# Side-chain choices in a minibinder for an EthD family reductase

A protein surface that mixes charged side chains, nonpolar patches and exposed backbone poses an awkward problem: a binder has to cover the greasy parts without stranding the polar groups beside them. The site studied here, on an EthD family reductase from Actinomycetes, is such a surface, formed mainly by a helix and the loop that follows it.

Target sequence: MSKHVLLVFTDPQPGREEEFNAWYDEVHLPDVLGVPGYTAAQRFVARTGLHDEVPEHRYVAVYEIDEEDLPTALSNLREGLARAELSGAMAPALVTYGYTAVADRMTAAEARSVRERNR

Starting binder sequence: SDQARKEAIEALVKEAQEILKVHDVEPVEILVGRLEDIAEEAEEHGGWEDALGKAQIAFQYLLLVVNS

In silico complex, binder last:
């Protein structure tokens, strides 16, 4: 099994942000996490970046995937989304990106050890 | 307007029905049916802004299924 992430960038419809968040947190995130291979998720709201950049989308959902390959995970998702509850509070111009891990997760403690060895 | 929203939903339903003719698999069948139901509910009860939002998302899911 390989590790992947799916990044889903979304916006609420104007004036419906509270309804959008409630649906996403209480209904949509659980629905997606019921799809085979989707093991964890967290949502984030856009903030101003290091260079005062403003993301194009107001929210991102980061899904963790443990699956043989990303195409399999995406196939499972497409079948699950066909049955998932819909909300009119989400704007339709969402963007989705998939990435496959290139290395194991590194912690700050692990990184400190690496920096000490490289001195 | 509501009339413009109605026309947009009807266009999505028509296009989805054409997709089903070529891609007759269960996820496509389900999504086309849901698009048709959205349009029917809006005809009966209104709520065209909400209906258009749902229809657009359902159609995006349909495209994900067929473009994979």
């Amino acid at each position: 099994m390989s590790k992947h992430v799916l990044l889903v960038f979304t916006d609420p419809q104007p004036g419906r942000e509270e309804e959008f968040n409630a649906w996403y947190d209480e209904v949509h995130l659980p629905d997606v996490l019921g799809v085979p291979g989707y093991t964890a998720a967290q949502r984030f709201v856009a903030r101003t970046g290091l260079h005062d950049e403003v993301p194009e989308h107001r929210y991102v959902a980061v899904y963790e995937i443990d699956e043989e390959d990303l195409p399999t995970a995406l196939s499972n998702l497409r079948e699950g989304l066909a049955r998932a509850e819909l909300s009119g509070a989400m704007a339709p111009a969402l963007v989705t990106y998939g990435y496959t891990a290139v290395a194991d997760r590194m912690t700050a403690a692990e990184a400190r050890s690496v920096r000490e060895r490289n001195r | 307007s509501d009339q413009a929203r109605k026309e947009a939903i009807e266009a999505l339903v028509k296009e989805a029905q054409e997709i089903l003719k070529v891609h007759d698999v269960e996820p496509v069948e389900i999504l086309v049916g849901r698009l048709e139901d959205i349009a029917e509910e809006a005809e009966e009860h209104g709520g065209w802004e909400d209906a258009l939002g749902k229809a657009q998302i359902a159609f995006q899911y349909l495209l994900l299924v067929v473009n994979s």

The 68-residue binder faced this site with its second and third helices. Helix 2 lay near target residues E79 to L86, while helix 3 stretched from target R16, past L86 and P92, to R78. All structures and binding outcomes described here were computed, and none was measured. Each variant was made from, and compared with, the best design so far, called the parent. Swaps always refer to binder residues.

## 1. K54T and S68Q

Binder K54, in helix 3, rested against target L86 and S87, and the terminal S68 touched target R78. Swapping both gave a predicted loss. T54 kept the L86 contact and hydrogen-bonded to the target backbone at G88, and Q68 stayed against R78, but binder I57 lost touch with L86. Poorer coverage of that leucine may be responsible, though neither swap can be blamed alone.

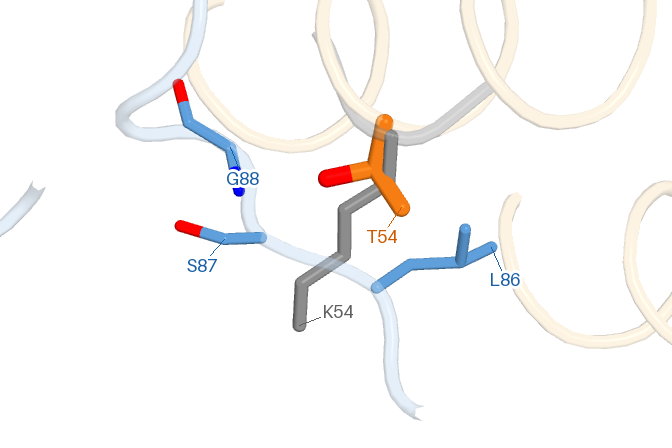
K54T beside target L86, S87 and G88, with the old side chain gray, the new one orange and target residues blue. Each close-up shows one of several predicted models, with close polar atoms joined by dashes; the description keeps to bonds found in a majority of the models.

## 2. I30M

In helix 2, I30 lay across target A82 and R83. With methionine in its place, the variant was predicted to bind worse. M30 touched the same residues, so the contacts do not explain the loss. One possibility is that a flexible chain costs more to hold in place than branched isoleucine.

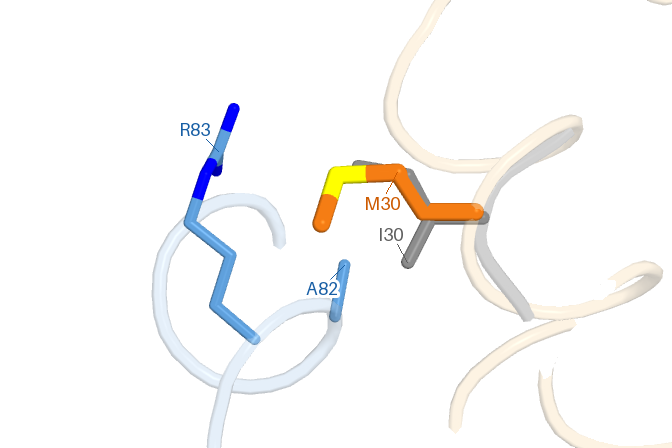
I30M next to target A82 and R83.

## 3. L31M

The neighboring L31 made a nonpolar contact with target A82. Methionine here brought a large predicted loss. M31 still reached A82, and binder Q60 and Y61 gained contacts with target L94 and H28, respectively. However, binder I30 parted from target R83, I57 from L86, and S68 from R78. Such scattered changes suggest that the longer side chain altered how the whole binder sat.

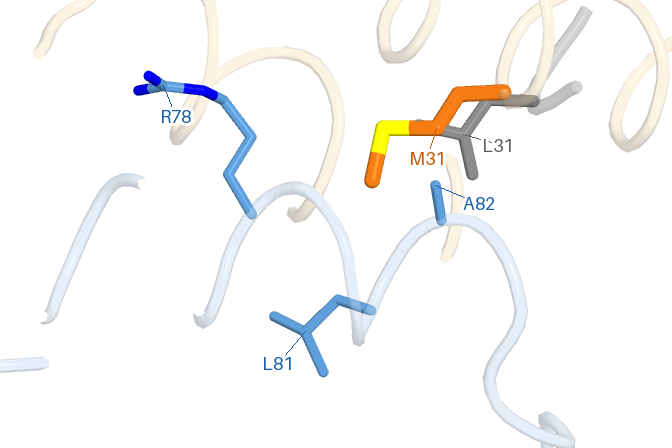
L31M with target R78, L81 and A82.

## 4. E26Q

E26, in helix 2, formed a salt bridge with target R83. Its neutral counterpart, glutamine, left predicted binding about the same, and the parent was retained. Q26 hydrogen-bonded to the same arginine, which suggests that a polar partner of this length was enough, even without a charge.

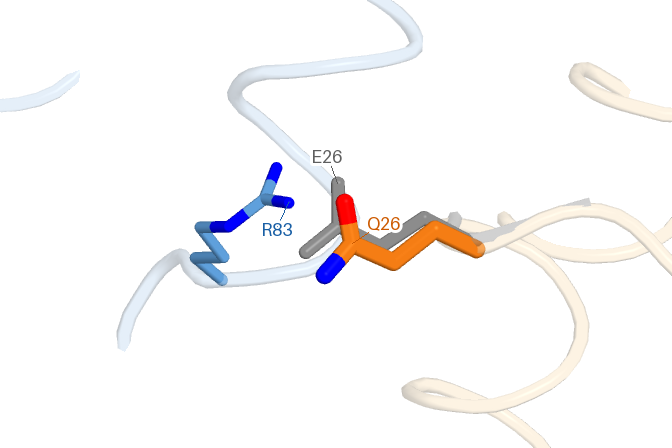
E26Q and target R83.

## 5. L31Y

This swap put an aromatic ring where L31 had met target A82. The variant was predicted to bind far worse. Y31 touched target L81 and A82 and hydrogen-bonded to their backbone, and binder R34 gained contacts there too. Yet, as with methionine, binder I30 lost target R83 and binder I57 lost target L86. A longer residue at position 31 seems to disturb packing elsewhere, whatever it adds locally.

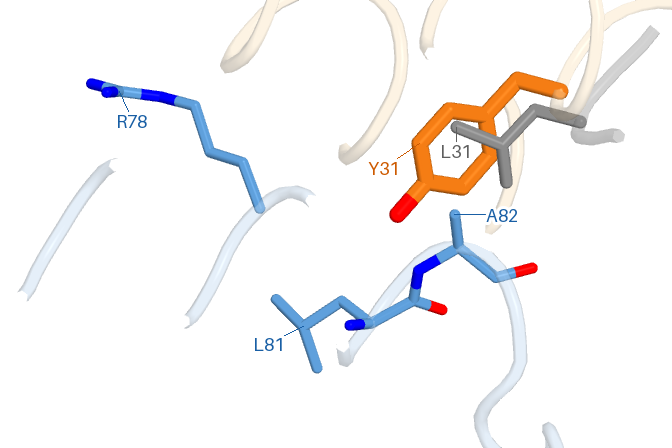
L31Y alongside target R78, L81 and A82.

## 6. R34Y

R34 reached from helix 2 to hydrogen-bond with the backbone of target A82 and A84, and it also lay against L86. Tyrosine caused a large predicted loss, and the binder could no longer be placed reliably on the target. Carbonyl oxygens left exposed at the end of a helix suit arginine's spread of hydrogen-bond donors, an arrangement that tyrosine's hydroxyl probably could not reproduce.

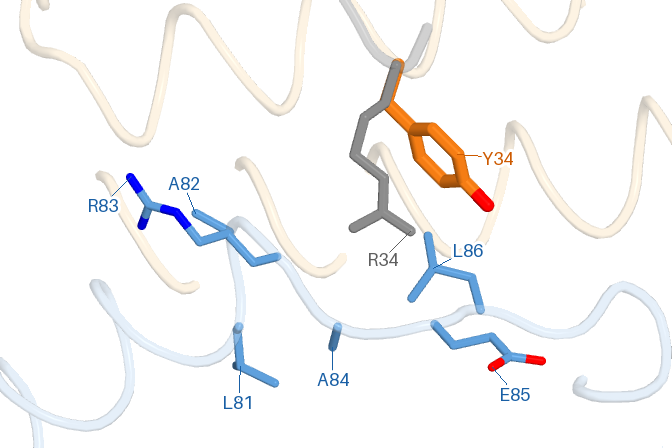
R34Y and the target stretch from L81 to L86.

## 7. Q60P

In helix 3, Q60 touched target P92 and hydrogen-bonded to its backbone. The proline variant was predicted to bind far worse and gave no dependable model of the complex. Proline cannot donate that hydrogen bond, and it lacks the backbone NH that a helix needs, so it may have damaged both the contact and the helix carrying it.

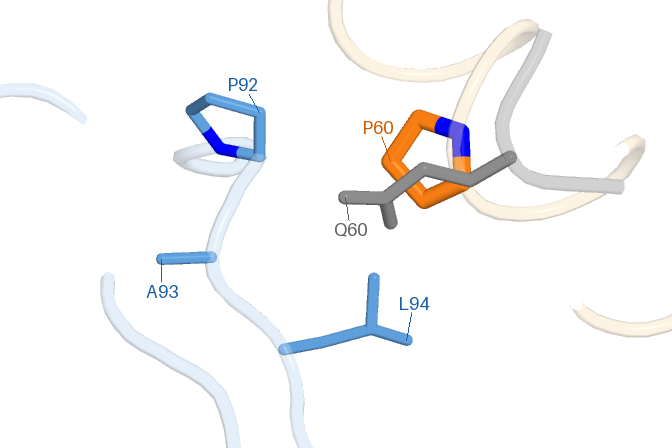
Q60P near target P92, A93 and L94.

## 8. E26D and K54F

One swap shortened E26, the salt-bridge partner of target R83. The other replaced K54, which lay along target L86 and S87, with phenylalanine. Together they produced a large predicted loss, with a binding arrangement too uncertain to interpret. Aspartate may have fallen short of the arginine, or the ring may have crowded the loop, but the effects cannot be separated.

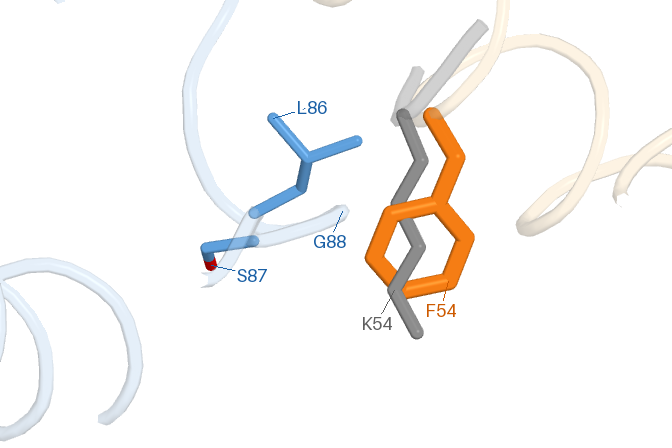
K54F with target L86, S87 and G88.

## 9. K54S

Here K54 alone was changed, trading its long reach across target L86 and S87 for a short hydroxyl-bearing side chain. The result was a predicted loss. S54 hydrogen-bonded to the backbone of target G88 but gave up the original contacts. As with threonine, that bond apparently did not repay the packing supplied by lysine's hydrocarbon stem.

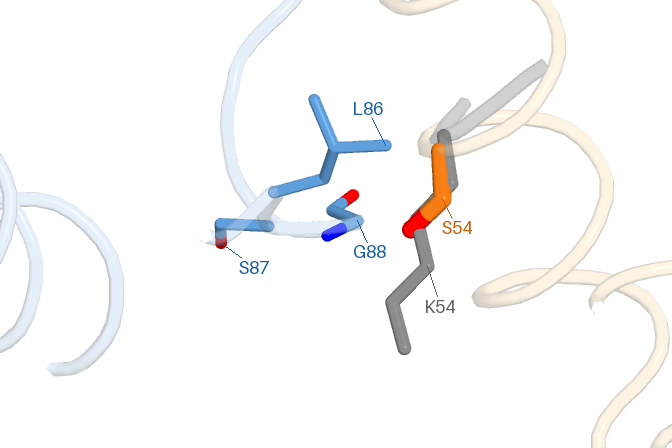
K54S beside target L86, S87 and G88.

## 10. P27R

P27, early in helix 2, sat against target E79. Arginine at this position was predicted to bind worse, even though it formed a salt bridge with E79. The contacts alone do not account for this. An exposed ion pair often gains little over separately hydrated charges, and proline's rigidity may have been useful near the start of the helix.

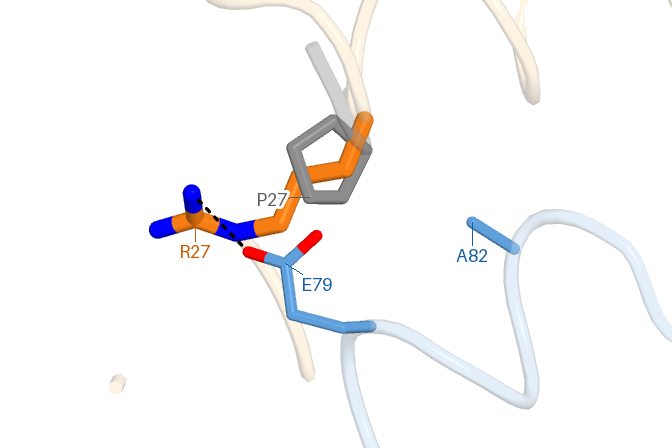
P27R with target E79 and A82.

## 11. I30E

Glutamate introduced a charge where I30 had covered target A82 and R83. A predicted loss followed. E30 touched both residues without making a salt bridge, and the bridge from binder E26 to R83 disappeared. Together with I30M, this suggests that the position suits a compact nonpolar side chain despite the nearby positive charge.

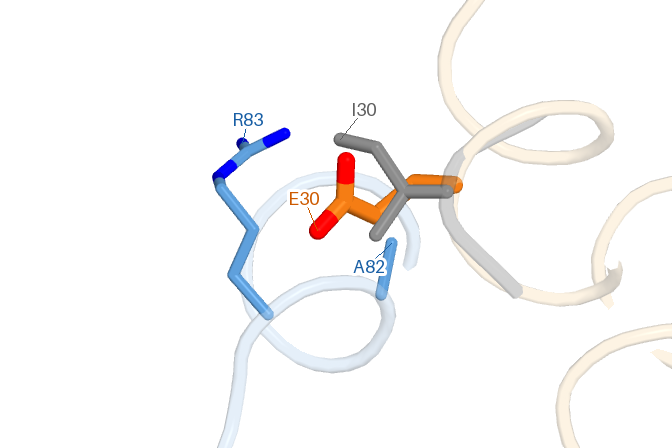
I30E beside target A82 and R83.

## 12. R34Y and L64I

Tyrosine again replaced R34, which bonded to the backbone of target A82 and A84. In helix 3, isoleucine replaced L64, which leaned on target R78 and hydrogen-bonded to it through the binder backbone. The predicted loss was large, and no credible bound arrangement emerged. R34Y alone had done the same, so little can be inferred about L64I.

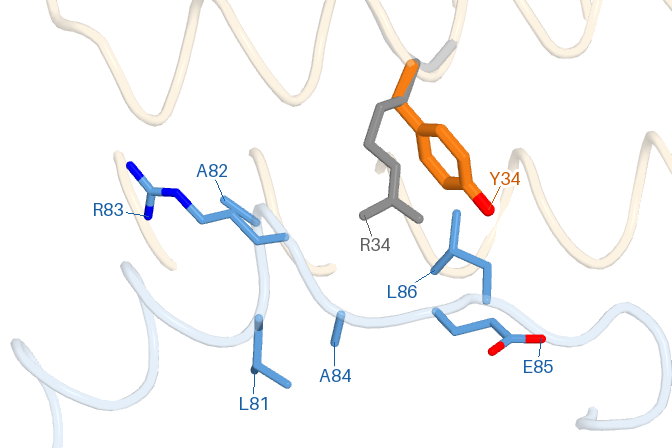
R34Y with target L81 to L86, the variant overlaid on the parent's pose.

## 13. R34W and V65Y

Tryptophan took the place of R34 at the end of the target helix, and tyrosine took that of V65, a helix 3 residue touching target R78. This pair was predicted to bind far worse, leaving the binder's placement unresolved. Loss of arginine's hydrogen bonds to the target backbone would fit all the position 34 variants, although added bulk at position 65 could also have contributed.

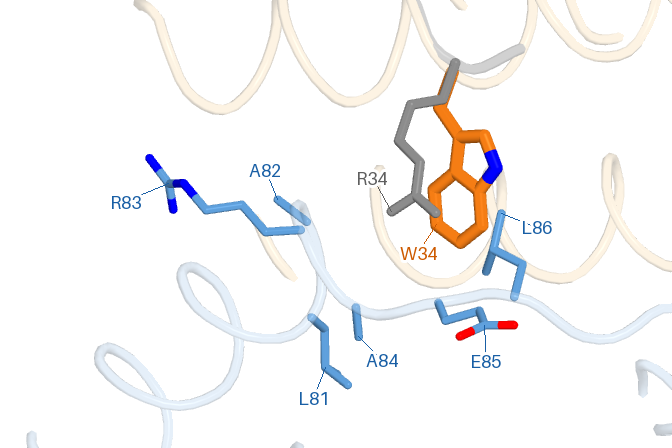
R34W with target L81 to L86, the variant superimposed on the parent's pose.

## 14. L64M

L64 met target R78 through both its side chain and a hydrogen bond from its backbone. Methionine gave a predicted gain, and this variant became the parent. M64 preserved the hydrogen bond but no longer rested against R78. No new contact explains the improvement, though an unbranched chain may have fitted this edge of the interface more easily.

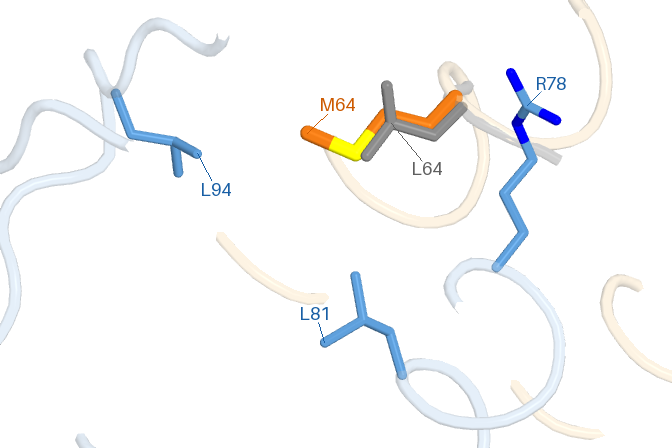
L64M among target R78, L81 and L94.

## 15. A55V and I57L

Both swaps lay in helix 3, where A55 had no consistent contact with the target and I57 touched target L86, M90 and P92. The variant was predicted to bind better, and both swaps were carried forward with L64M.

L57 kept L86 and M90 and exchanged P92 for target W23, while V55 still made no lasting contact. Binder A58 now reached target L86, and binder Q60 reached target L94. Leucine's different branching may have let the helix settle against these nonpolar residues, but an indirect contribution from valine cannot be excluded.

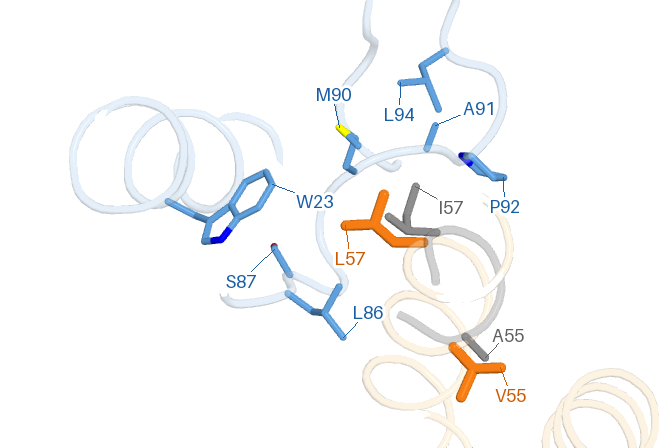
I57L and A55V, with target residues including W23, L86, M90, P92 and L94.

## 16. Q60T

In the new parent, Q60 touched target L94 but no longer showed its hydrogen bond to the P92 backbone. Threonine yielded a predicted gain and was kept in the parent. T60 made that hydrogen bond while staying against L94. Its hydroxyl and methyl groups plausibly suit a spot where exposed backbone lies beside a nonpolar side chain.

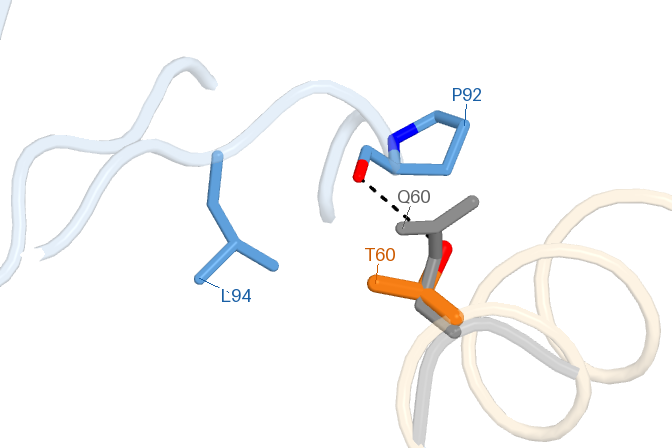
Q60T with target P92 and L94.

## 17. Y61L and M64Y

Y61, in helix 3, spanned target L81 and L86. M64 by now touched target L94 as well as keeping its backbone hydrogen bond to R78. Swapping them for leucine and tyrosine led to a large predicted loss.

L61 reached only L81, and binder A58 also lost target L86. Y64 lay against target L94 and T96 and bonded to the L94 backbone, but the bond to R78 was gone. Uncovering L86 and losing that bond are both plausible causes, and this variant cannot distinguish them.

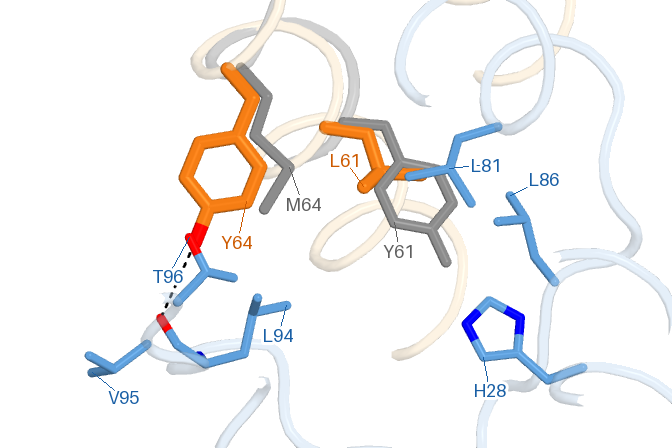
Y61L and M64Y with target H28, L81, L86 and L94 to T96.

## 18. L57N

L57 sat against the nonpolar side chains of target L86 and M90. Asparagine, similar in shape but polar, was predicted to bind worse. N57 still touched L86 and hydrogen-bonded to the backbone of target S87, but it left M90. Among other shifts, binder Q56 gained a bond to target Q13, while K54 lost target L86 and T60 lost its bond to P92. The new polar contacts probably did not compensate for poorer nonpolar packing.

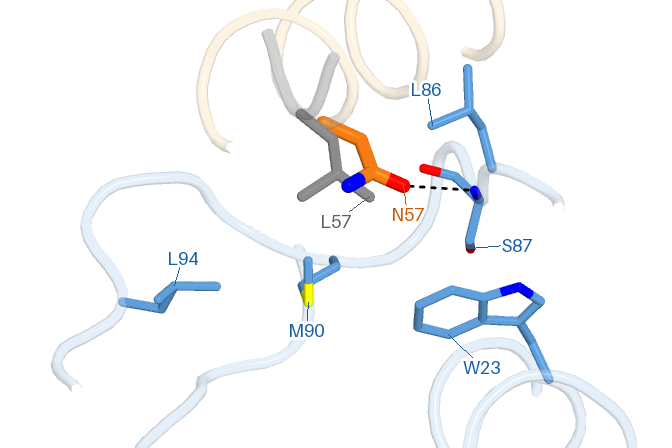
L57N among target W23, L86, S87, M90 and L94.

## 19. Y61P

Proline replaced Y61, whose ring covered target L81 and L86. The predicted loss was large, so the parent stood. P61 touched target R78 instead, and the hydrogen bonds from binder T60 to target P92 and from binder M64 to target R78 both vanished. New contacts appeared as far away as target Q13. Removing the ring and distorting helix 3 probably combined to shift the binder.

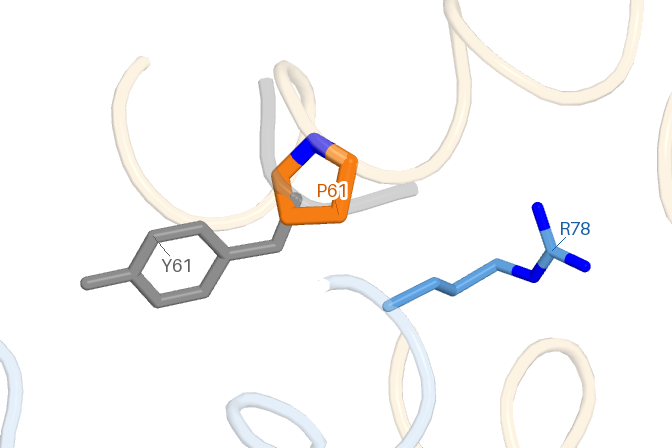
Y61P and target R78, with the parent binder overlaid on the variant's pose.

## The best design

The best design was variant 16, which carried A55V, I57L, Q60T and L64M. It was predicted to bind far better than the starting design, and its interface was modelled with confidence.

Final binder sequence: SDQARKEAIEALVKEAQEILKVHDVEPVEILVGRLEDIAEEAEEHGGWEDALGKVQLAFTYLLMVVNS

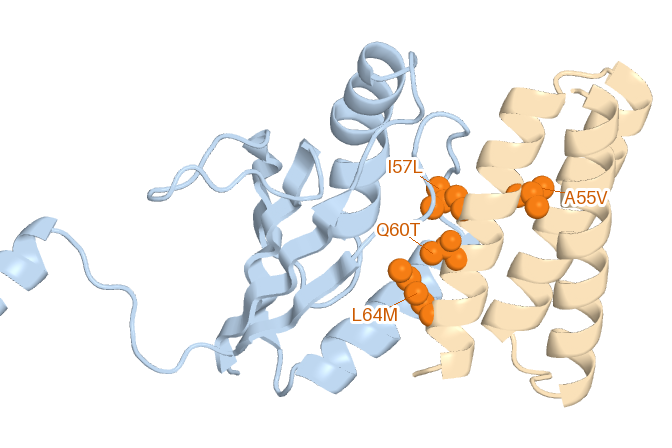
The final complex, with the target pale blue, the binder pale orange and the side chains that differ from the start as orange spheres.

## What this target wants from a binder

On helix 2, the predictions favor arginine at binder position 34, where it can hydrogen-bond to the backbone of target A82 and A84. Beside it, they favor isoleucine at 30 and leucine at 31 over the small target residue A82. Position 26 accepted either glutamate or glutamine as a partner for target R83.

On helix 3, they favor covering the nonpolar patch around target L86, using lysine at binder position 54, leucine at 57 (tested together with valine at 55) and tyrosine at 61. Threonine at 60 serves both the target's P92 backbone and its L94 side chain. Methionine is preferred to leucine at 64, where the binder backbone bonds to target R78.

The predictions argue against aromatic replacements for R34, longer side chains at 31, short ones at 54, glutamate at 30, asparagine at 57 and proline at 60 or 61. They also caution against judging a swap by an added hydrogen bond or salt bridge: such additions at 27, 31, 54 and 57 all came with predicted losses. The one at 60, which accompanied a predicted gain, left the neighboring nonpolar contact in place.